The binder covered a largely helical surface of a DUF3791 domain-containing protein from the FCB group of bacteria. This surface ran from the small and aliphatic side chains near the target's N-terminus, past an arginine, to a stretch bearing an exposed leucine, a tyrosine and several aspartates.

Target sequence: MTDASKQILKSAKCARVIACISDMFHVSLQEATDIYYESETADLIDDGVADLHCRSDKYLATEIWAEYTEKTRSEN

The starting design was a 92-residue minibinder with four helices: NLLKELLEKFKKFVNEVKSGGKSKEIKEEAKKLKKDPKAPELKKFANKAFIDASSKIQKLSKSDDAPDKEVIRKLKKKLQMFMGLLILADLA

Here is the predicted structure of the unmutated complex.
Amino acid sequence: MTDASKQILKSAKCARVIACISDMFHVSLQEATDIYYESETADLIDDGVADLHCRSDKYLATEIWAEYTEKTRSEN
Amino acid sequence: NLLKELLEKFKKFVNEVKSGGKSKEIKEEAKKLKKDPKAPELKKFANKAFIDASSKIQKLSKSDDAPDKEVIRKLKKKLQMFMGLLILADLA
Repeated sequence: MTDASKQILKSAKCARVIACISDMFHVSLQEATDIYYESETADLIDDGVADLHCRSDKYLATEIWAEYTEKTRSEN
Repeated sequence: NLLKELLEKFKKFVNEVKSGGKSKEIKEEAKKLKKDPKAPELKKFANKAFIDASSKIQKLSKSDDAPDKEVIRKLKKKLQMFMGLLILADLA
């Protein structure tokens, strides 16, 4: 598998997680994208930490949302 | 500049995939995207978001201020994701 193909598959995974955030938590795709890329979890997924990139889209969306709500609740 | 480098990398990705670099996994992902009822919305969003992110990087490249490296890093990741998604949508 080429490096370009691996990047495309990473892109597909990322897009699916963002879509899950949007659907599960009723935010726009733009809002879900911002939430995704402001999370530390997204960096861990991209780096393959603890095989996070192998976890389900729903699992990862839930983790990212939990991180986001914790930050928002604690007054930024 | 940074935007030019990213666009050249994007063109290389497209050419590699179209000229025979497609894997079974890429074909499966393209087929999944084609069947997804949200695919038209995702494609429309990815196209707009790619243009928006490209414009922001270009503006930061022209700025005299030292841009926040974290902001640049995240914009680059966004562009790479949207490029990949648009390539998949084109294959679907």

All structures and outcomes here were computed rather than measured, so they are plausible but untested predictions. Each design was compared with the parent sequence, meaning the best one found up to that point.

## Design 1: R73Y/M81L

R73Y/M81L, both in helix 4, gave a poorer predicted binder. Binder Arg73 had formed a salt bridge with target Asp43, which tyrosine only grazed, and binder Lys77 also lost its bridge to that aspartate. Leu81 kept the methionine's contacts with target Ser11, Cys14 and Tyr37. The lost charge pairing was a plausible cause, although the edits were not separated.

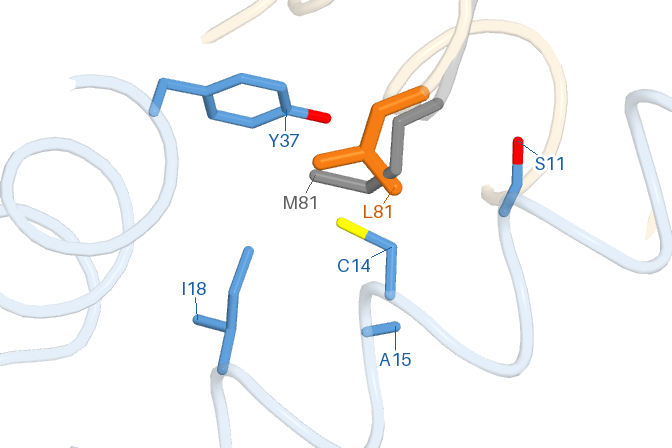
M81L is shown with the old side chain in gray, the new one in orange, and target residues including Ser11, Cys14 and Tyr37 in blue. Only one of the repeated predictions is pictured each time, with dashes for its possible hydrogen bonds; the text follows the consensus of the predictions, so the two can differ.

## Design 2: E41L

E41L left predicted binding about the same. Both glutamate and leucine at this helix 3 position rested against target Leu29, so a more hydrophobic partner brought no evident gain, and the parent sequence stayed.

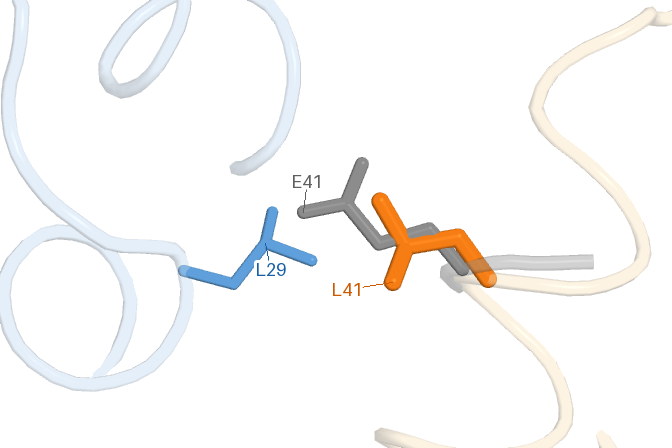
E41L is shown beside target Leu29.

## Design 3: K32R

K32R was computed to be neutral and was not adopted. Binder Lys32, in helix 2, had sat near the like charge of target Arg16. Arginine remained there, but also packed against Arg16 and formed a salt bridge with target Asp57. The continuing repulsion may have offset these additions.

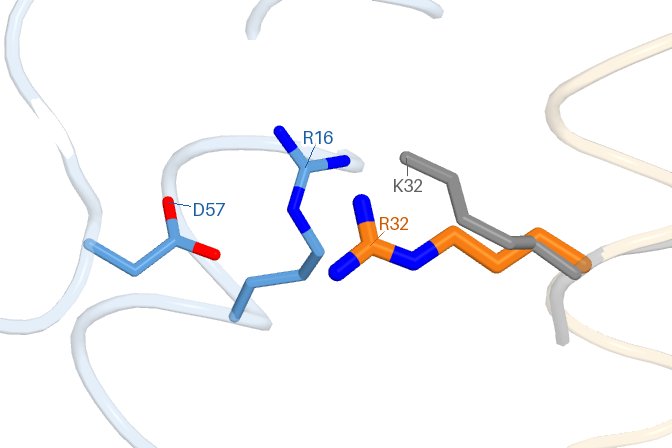
K32R is shown with target Arg16 and Asp57.

## Design 4: K56R/K78Y

K56R/K78Y was far less likely to bind, by the model, which could not place the binder reliably. Binder Lys56, in helix 3, had made no lasting target contact, whereas Lys78, in helix 4, had paired with target Asp34 and lain against Tyr37. That made K78Y the stronger suspect, though this design alone could not establish it.

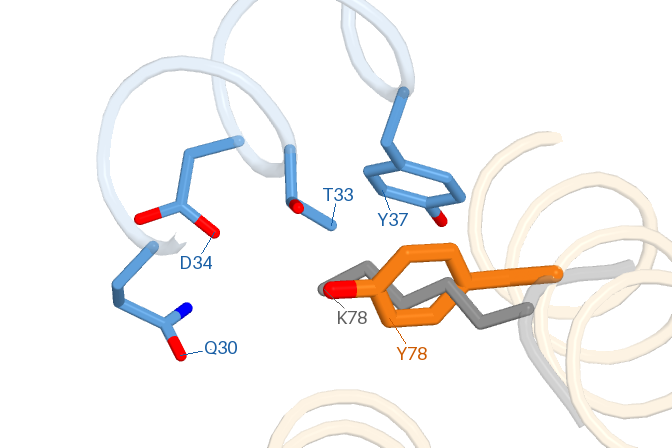
K78Y is shown with target Gln30, Thr33, Asp34 and Tyr37.

## Design 5: K78R

With K78R, expected affinity was essentially unchanged. Arginine, also long and positive, preserved the salt bridge to target Asp34 and the packing on Tyr37. A backbone hydrogen bond between binder Gln80 and target Ser11 disappeared, and the parent sequence kept its lysine.

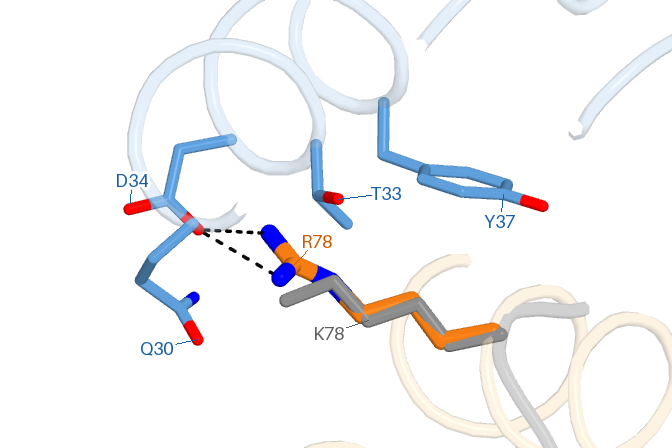
K78R is shown near target Thr33, Asp34 and Tyr37.

## Design 6: F45M

F45M was predicted to bind worse. Binder Phe45, in helix 3, had covered target Leu29, Gln30 and Thr33, while methionine missed Gln30. Elsewhere, binder Lys77 gained a salt bridge to target Asp47 and binder Phe82 met Tyr37, but contacts with target Met1, Leu9 and the Tyr37 backbone were lost. A broad ring probably seated helix 3 better than a narrow chain.

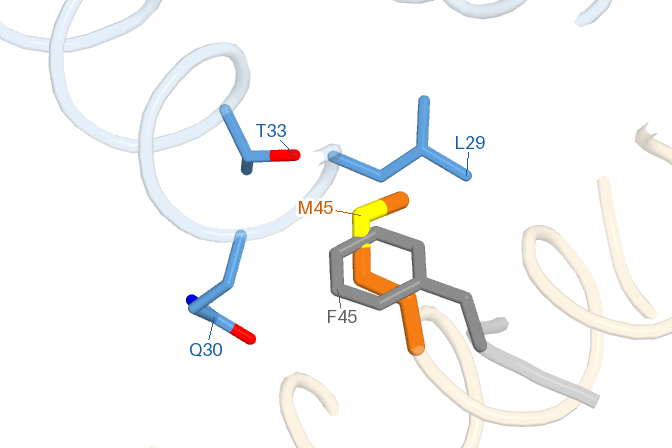
F45M is shown against target Leu29, Gln30 and Thr33.

## Design 7: F82H

F82H was computed to be unfavorable. Binder Phe82, in helix 4, had only brushed target Thr33, and histidine made no consistent contact. Binder Gln80 lost its backbone hydrogen bond to target Ser11, and binder Lys32 was no longer near target Arg16. So marginal a contact hardly explained the result, but the more polar ring may have disturbed the binder's own packing.

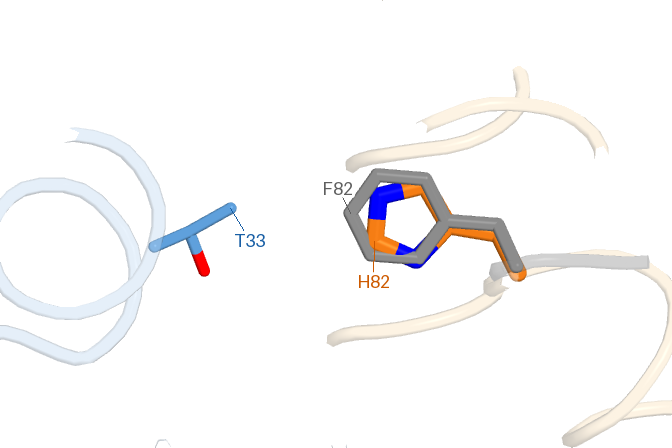
F82H is shown near target Thr33.

## Design 8: I87V

I87V made no appreciable difference to predicted affinity. Binder Ile87, late in helix 4, had packed against target Ile8, which the shorter valine scarcely reached. Binder Ile26 and Leu88 also covered Ile8, perhaps making this contact expendable. The edit was not kept.

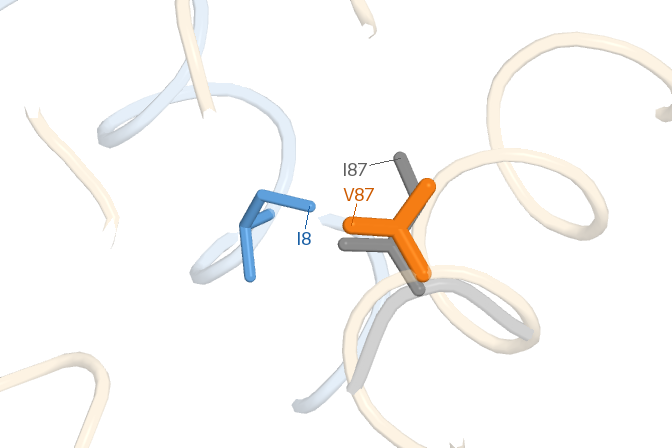
I87V is shown next to target Ile8.

## Design 9: Q80P

Q80P was expected to reduce affinity. Proline retained the backbone hydrogen bond with target Ser11 and added packing on target Gln7, but binder Lys74 lost its hydrogen bond to the backbone of target Tyr37. Proline lacks an amide hydrogen and tends to bend helices, so it may have distorted helix 4.

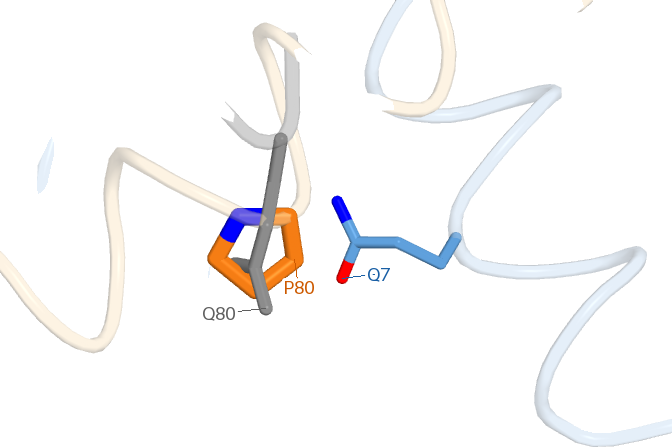
Q80P is shown beside target Gln7.

## Design 10: K78M/Q80K

K78M/Q80K was about as likely to bind as the parent sequence, by the model, and did not replace it. Binder Met78 gave up the salt bridge to target Asp34 but still lay against Tyr37, while Lys80 kept the backbone hydrogen bond to target Ser11. Unless one edit compensated for the other, a flexible chain at position 78 could serve without a charge.

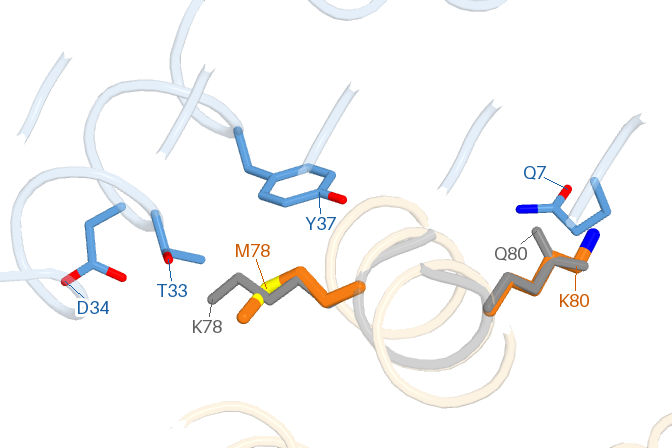
K78M/Q80K is shown with target Gln7, Thr33, Asp34 and Tyr37.

## Design 11: I26S/M81F

I26S/M81F was a much poorer predicted binder, with no dependable model of the complex. Binder Ile26, in helix 2, had packed on target Ser5, Ile8 and Leu9, and Met81 on target Ser11, Cys14 and Tyr37. Serine would have removed hydrophobic surface from the first patch, while a rigid ring might have crowded the second. Either or both could have been responsible.

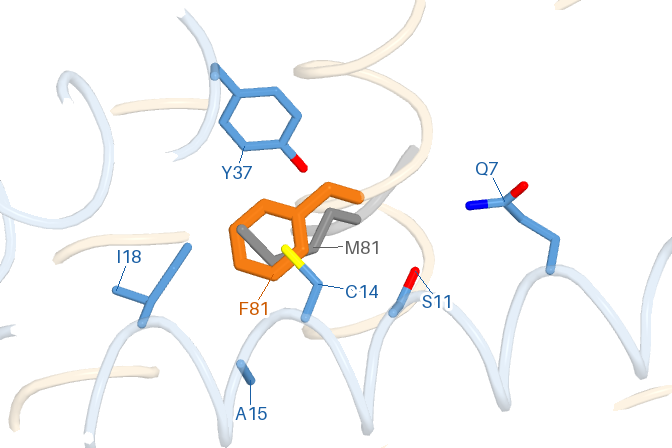
M81F is shown among target Ser11, Cys14, Ala15, Ile18 and Tyr37.

## Design 12: E16Y/R73Y

The model made E16Y/R73Y less likely to bind. In helix 1, Tyr16 packed on target Ala4, which the glutamate had hardly reached. Binder Tyr73 only skimmed target Asp43 and Asp46, and although binder Lys77 now packed on Asp46, neither residue kept its salt bridge to Asp43. The same loss had appeared in design 1, suggesting that this acidic patch favored arginine, although R73Y was never tried alone.

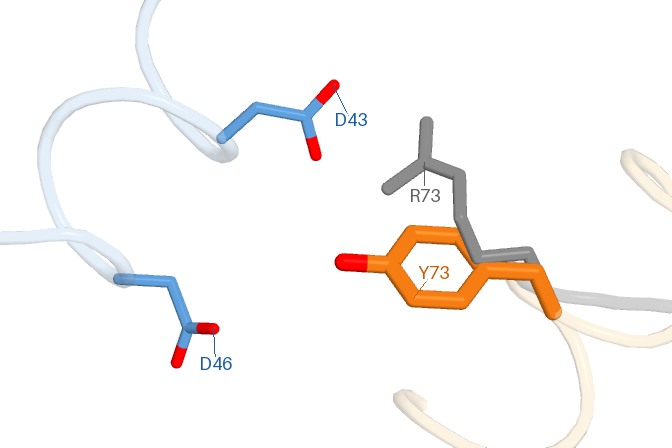
R73Y is shown with target Asp43 and Asp46.

## Design 13: E29D

E29D was computed to be strongly unfavorable, and the binding arrangement became uncertain. Binder Glu29, in helix 2, had packed along target Leu9 and Ala12 and formed a salt bridge with Arg16. Aspartate carries the same charge but is one methylene shorter and less suited to helices. Lost reach, a weakened helix or both could have explained the result.

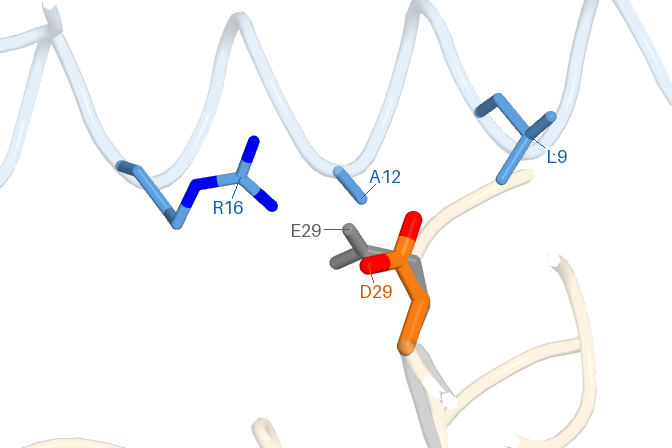
E29D is shown with target Leu9, Ala12 and Arg16.

## Design 14: F13M

F13M was predicted to bind far better and became the parent sequence. At this helix 1 position, methionine touched target Ala4 and Gln7, just as phenylalanine had. Binder Gln80 gained a backbone hydrogen bond with target Gln7, while the binder's Glu25, Glu29 and Lys78 lost their respective contacts with target Met1, Leu9 and Asp34. These shifts did not readily explain so large a gain, though a pliable side chain may have let the binder settle more comfortably.

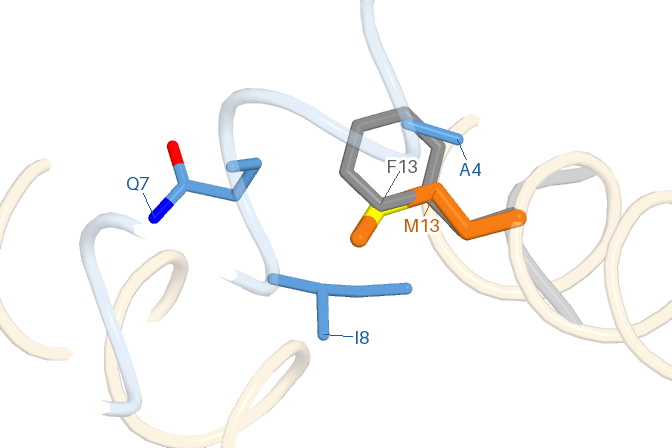
F13M is shown against target Ala4, Gln7 and Ile8.

## Design 15: P40K/K78Y

P40K/K78Y was expected to reduce affinity sharply. Position 40, in helix 3, made no persistent target contact with either side chain. Binder Lys78 had packed on target Thr33 and Tyr37 in the new parent sequence, and tyrosine kept only Tyr37. Binder Glu25 and Glu29 regained their contacts with target Met1 and Leu9. As in design 4, suspicion fell on K78Y without isolating it.

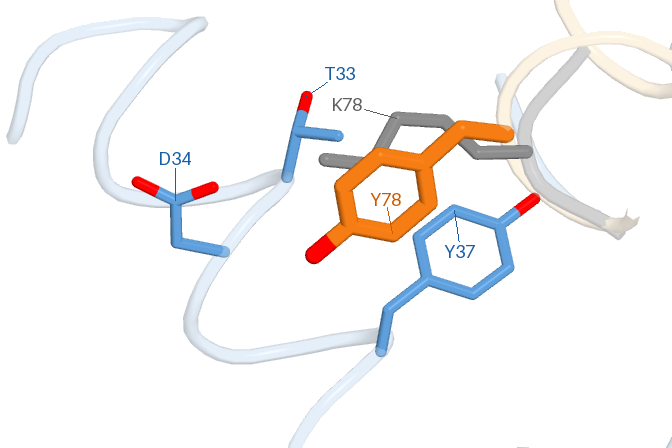
K78Y is shown beside target Thr33, Asp34 and Tyr37.

## Design 16: K78Y

K78Y alone produced a far poorer predicted binder, so this edit was sufficient for a large loss. Tyrosine touched target Thr33 and Tyr37 as lysine had, leaving the contacts uninformative. The parent sequence already lacked the salt bridge to target Asp34, and methionine had been tolerated in design 10, so the ring's bulk or stiffness seemed a likelier cause than the missing charge.

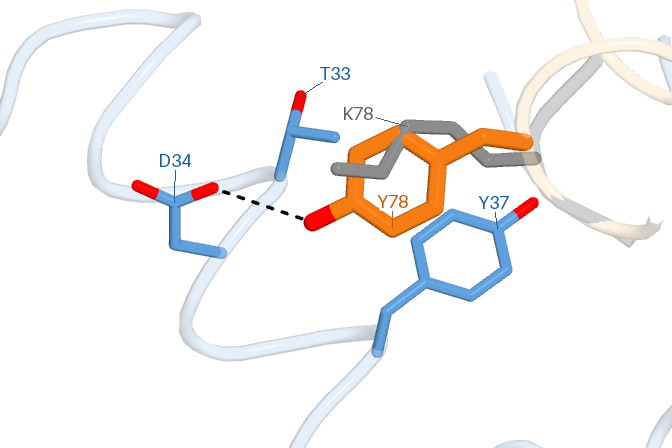
K78Y is shown with target Thr33, Asp34 and Tyr37.

## Design 17: K32R/I51P

K32R/I51P was expected to enhance affinity, and both edits entered the parent sequence. Binder Arg32 added packing on target Arg16 despite their like charges, while position 51, in helix 3, had no steady target contact before or after. Binder Lys38 gained packing on target Ala19, binder Lys77 met target Tyr37, and binder Lys78 recovered its salt bridge to target Asp34. Hydrogen bonds from binder Lys74 to target Tyr37 and from binder Gln80 to target Gln7 were lost.

K32R had been neutral in the starting design, so the gain might have come from Pro51 reshaping the binder, from the pair together, or from Arg32 acting differently alongside Met13.

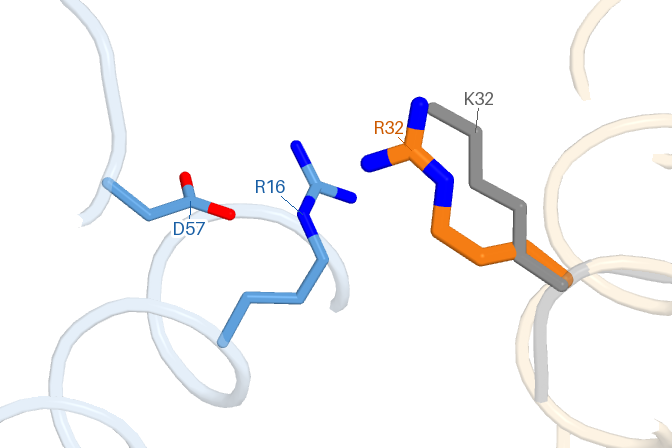
K32R is shown near target Arg16 and Asp57.

## Design 18: K38L

K38L was predicted to bind worse. Binder Lys38, in helix 3, had packed on target Ala19 and Asp23 and formed a salt bridge with the latter. Leucine, shorter and uncharged, made only a glancing contact with Ala19. Binder Leu42 picked up packing on that alanine, while binder Met81 lost a backbone hydrogen bond to target Ser11. The site appeared to need lysine's reach and positive charge.

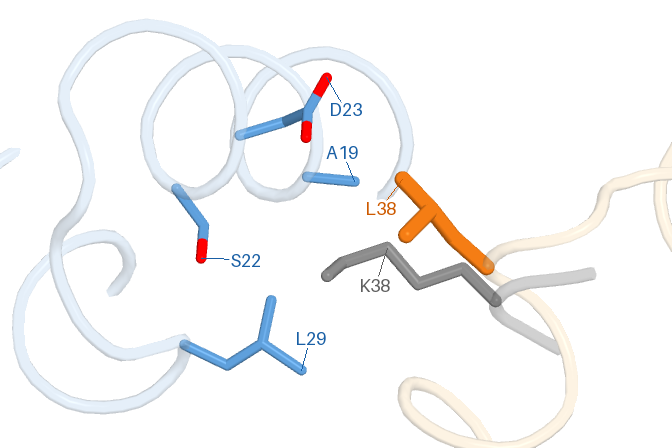
K38L is shown with target Ala19, Ser22, Asp23 and Leu29.

## Design 19: K78Y

K78Y, now made in the parent sequence from design 17, was computed to be highly unfavorable. Tyrosine retained the contact with target Thr33 but lost both the packing on Tyr37 and the salt bridge to Asp34. Binder Lys74 regained its hydrogen bond to the backbone of target Tyr37, while binder Glu16 and Lys38 left target Ala4 and Ala19. These distant changes were consistent with an awkward ring shifting the whole binder.

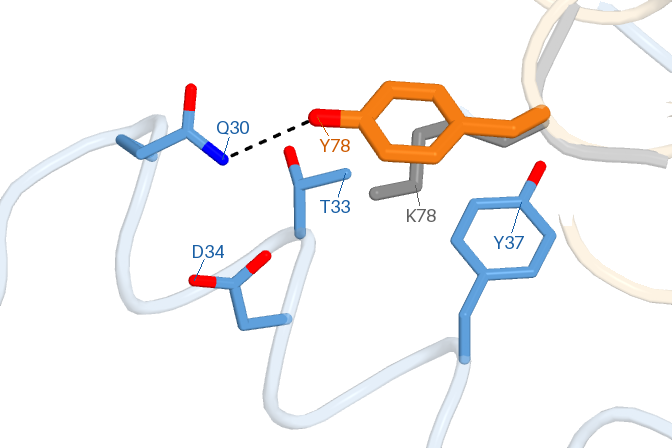
K78Y is shown among target Gln30, Thr33, Asp34 and Tyr37.

## The best design and what the predictions favor

Design 17, carrying F13M/K32R/I51P, was the best overall. It was a far better predicted binder than the starting design, and its interface was modelled with confidence.

Final sequence: NLLKELLEKFKKMVNEVKSGGKSKEIKEEAKRLKKDPKAPELKKFANKAFPDASSKIQKLSKSDDAPDKEVIRKLKKKLQMFMGLLILADLA

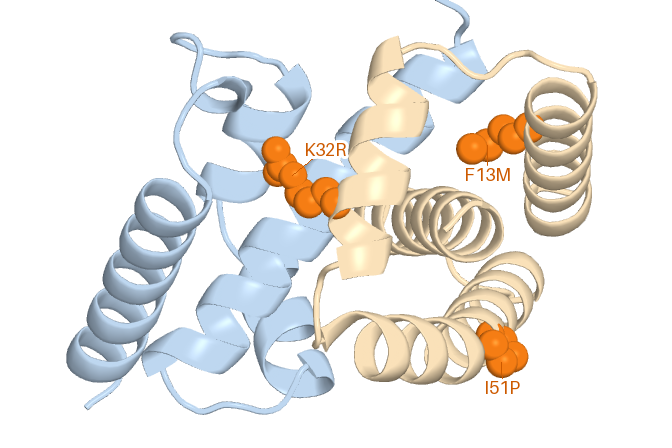
The final complex is shown with the target in pale blue, the binder in pale orange and the side chains that differ from the start as orange spheres.

The predictions favored nonpolar cover for the target's N-terminal helix. The clearest gain came from flexible methionine at binder position 13, against target Ala4 and Gln7. Binder Ile26 and Leu88 covered target Ile8, binder Leu85 met target Ala15, and binder Met81 spanned target Ser11, Cys14 and Tyr37, although none of these was tested individually. On the neighboring patch, binder position 45 preferred phenylalanine to methionine over target Leu29, Gln30 and Thr33.

Around this packing, the model favored long side chains of complementary charge: binder Glu29 for target Arg16, binder Lys38 for target Asp23, and probably binder Arg73 and Lys77 for the patch at target Asp43 and Asp46. Binder position 78 suited a long, flexible chain beside target Asp34 and Tyr37, whether lysine, arginine or, in a paired edit, methionine. Binder positions 41 and 87 tolerated the aliphatic replacements tried, and Arg32 and Pro51 were beneficial only as a tested pair.

The predictions argued most strongly against tyrosine at binder position 78, aspartate at 29 and the I26S/M81F combination. They also disfavored leucine at 38, proline at 80, histidine at 82 and both designs with tyrosine at 73.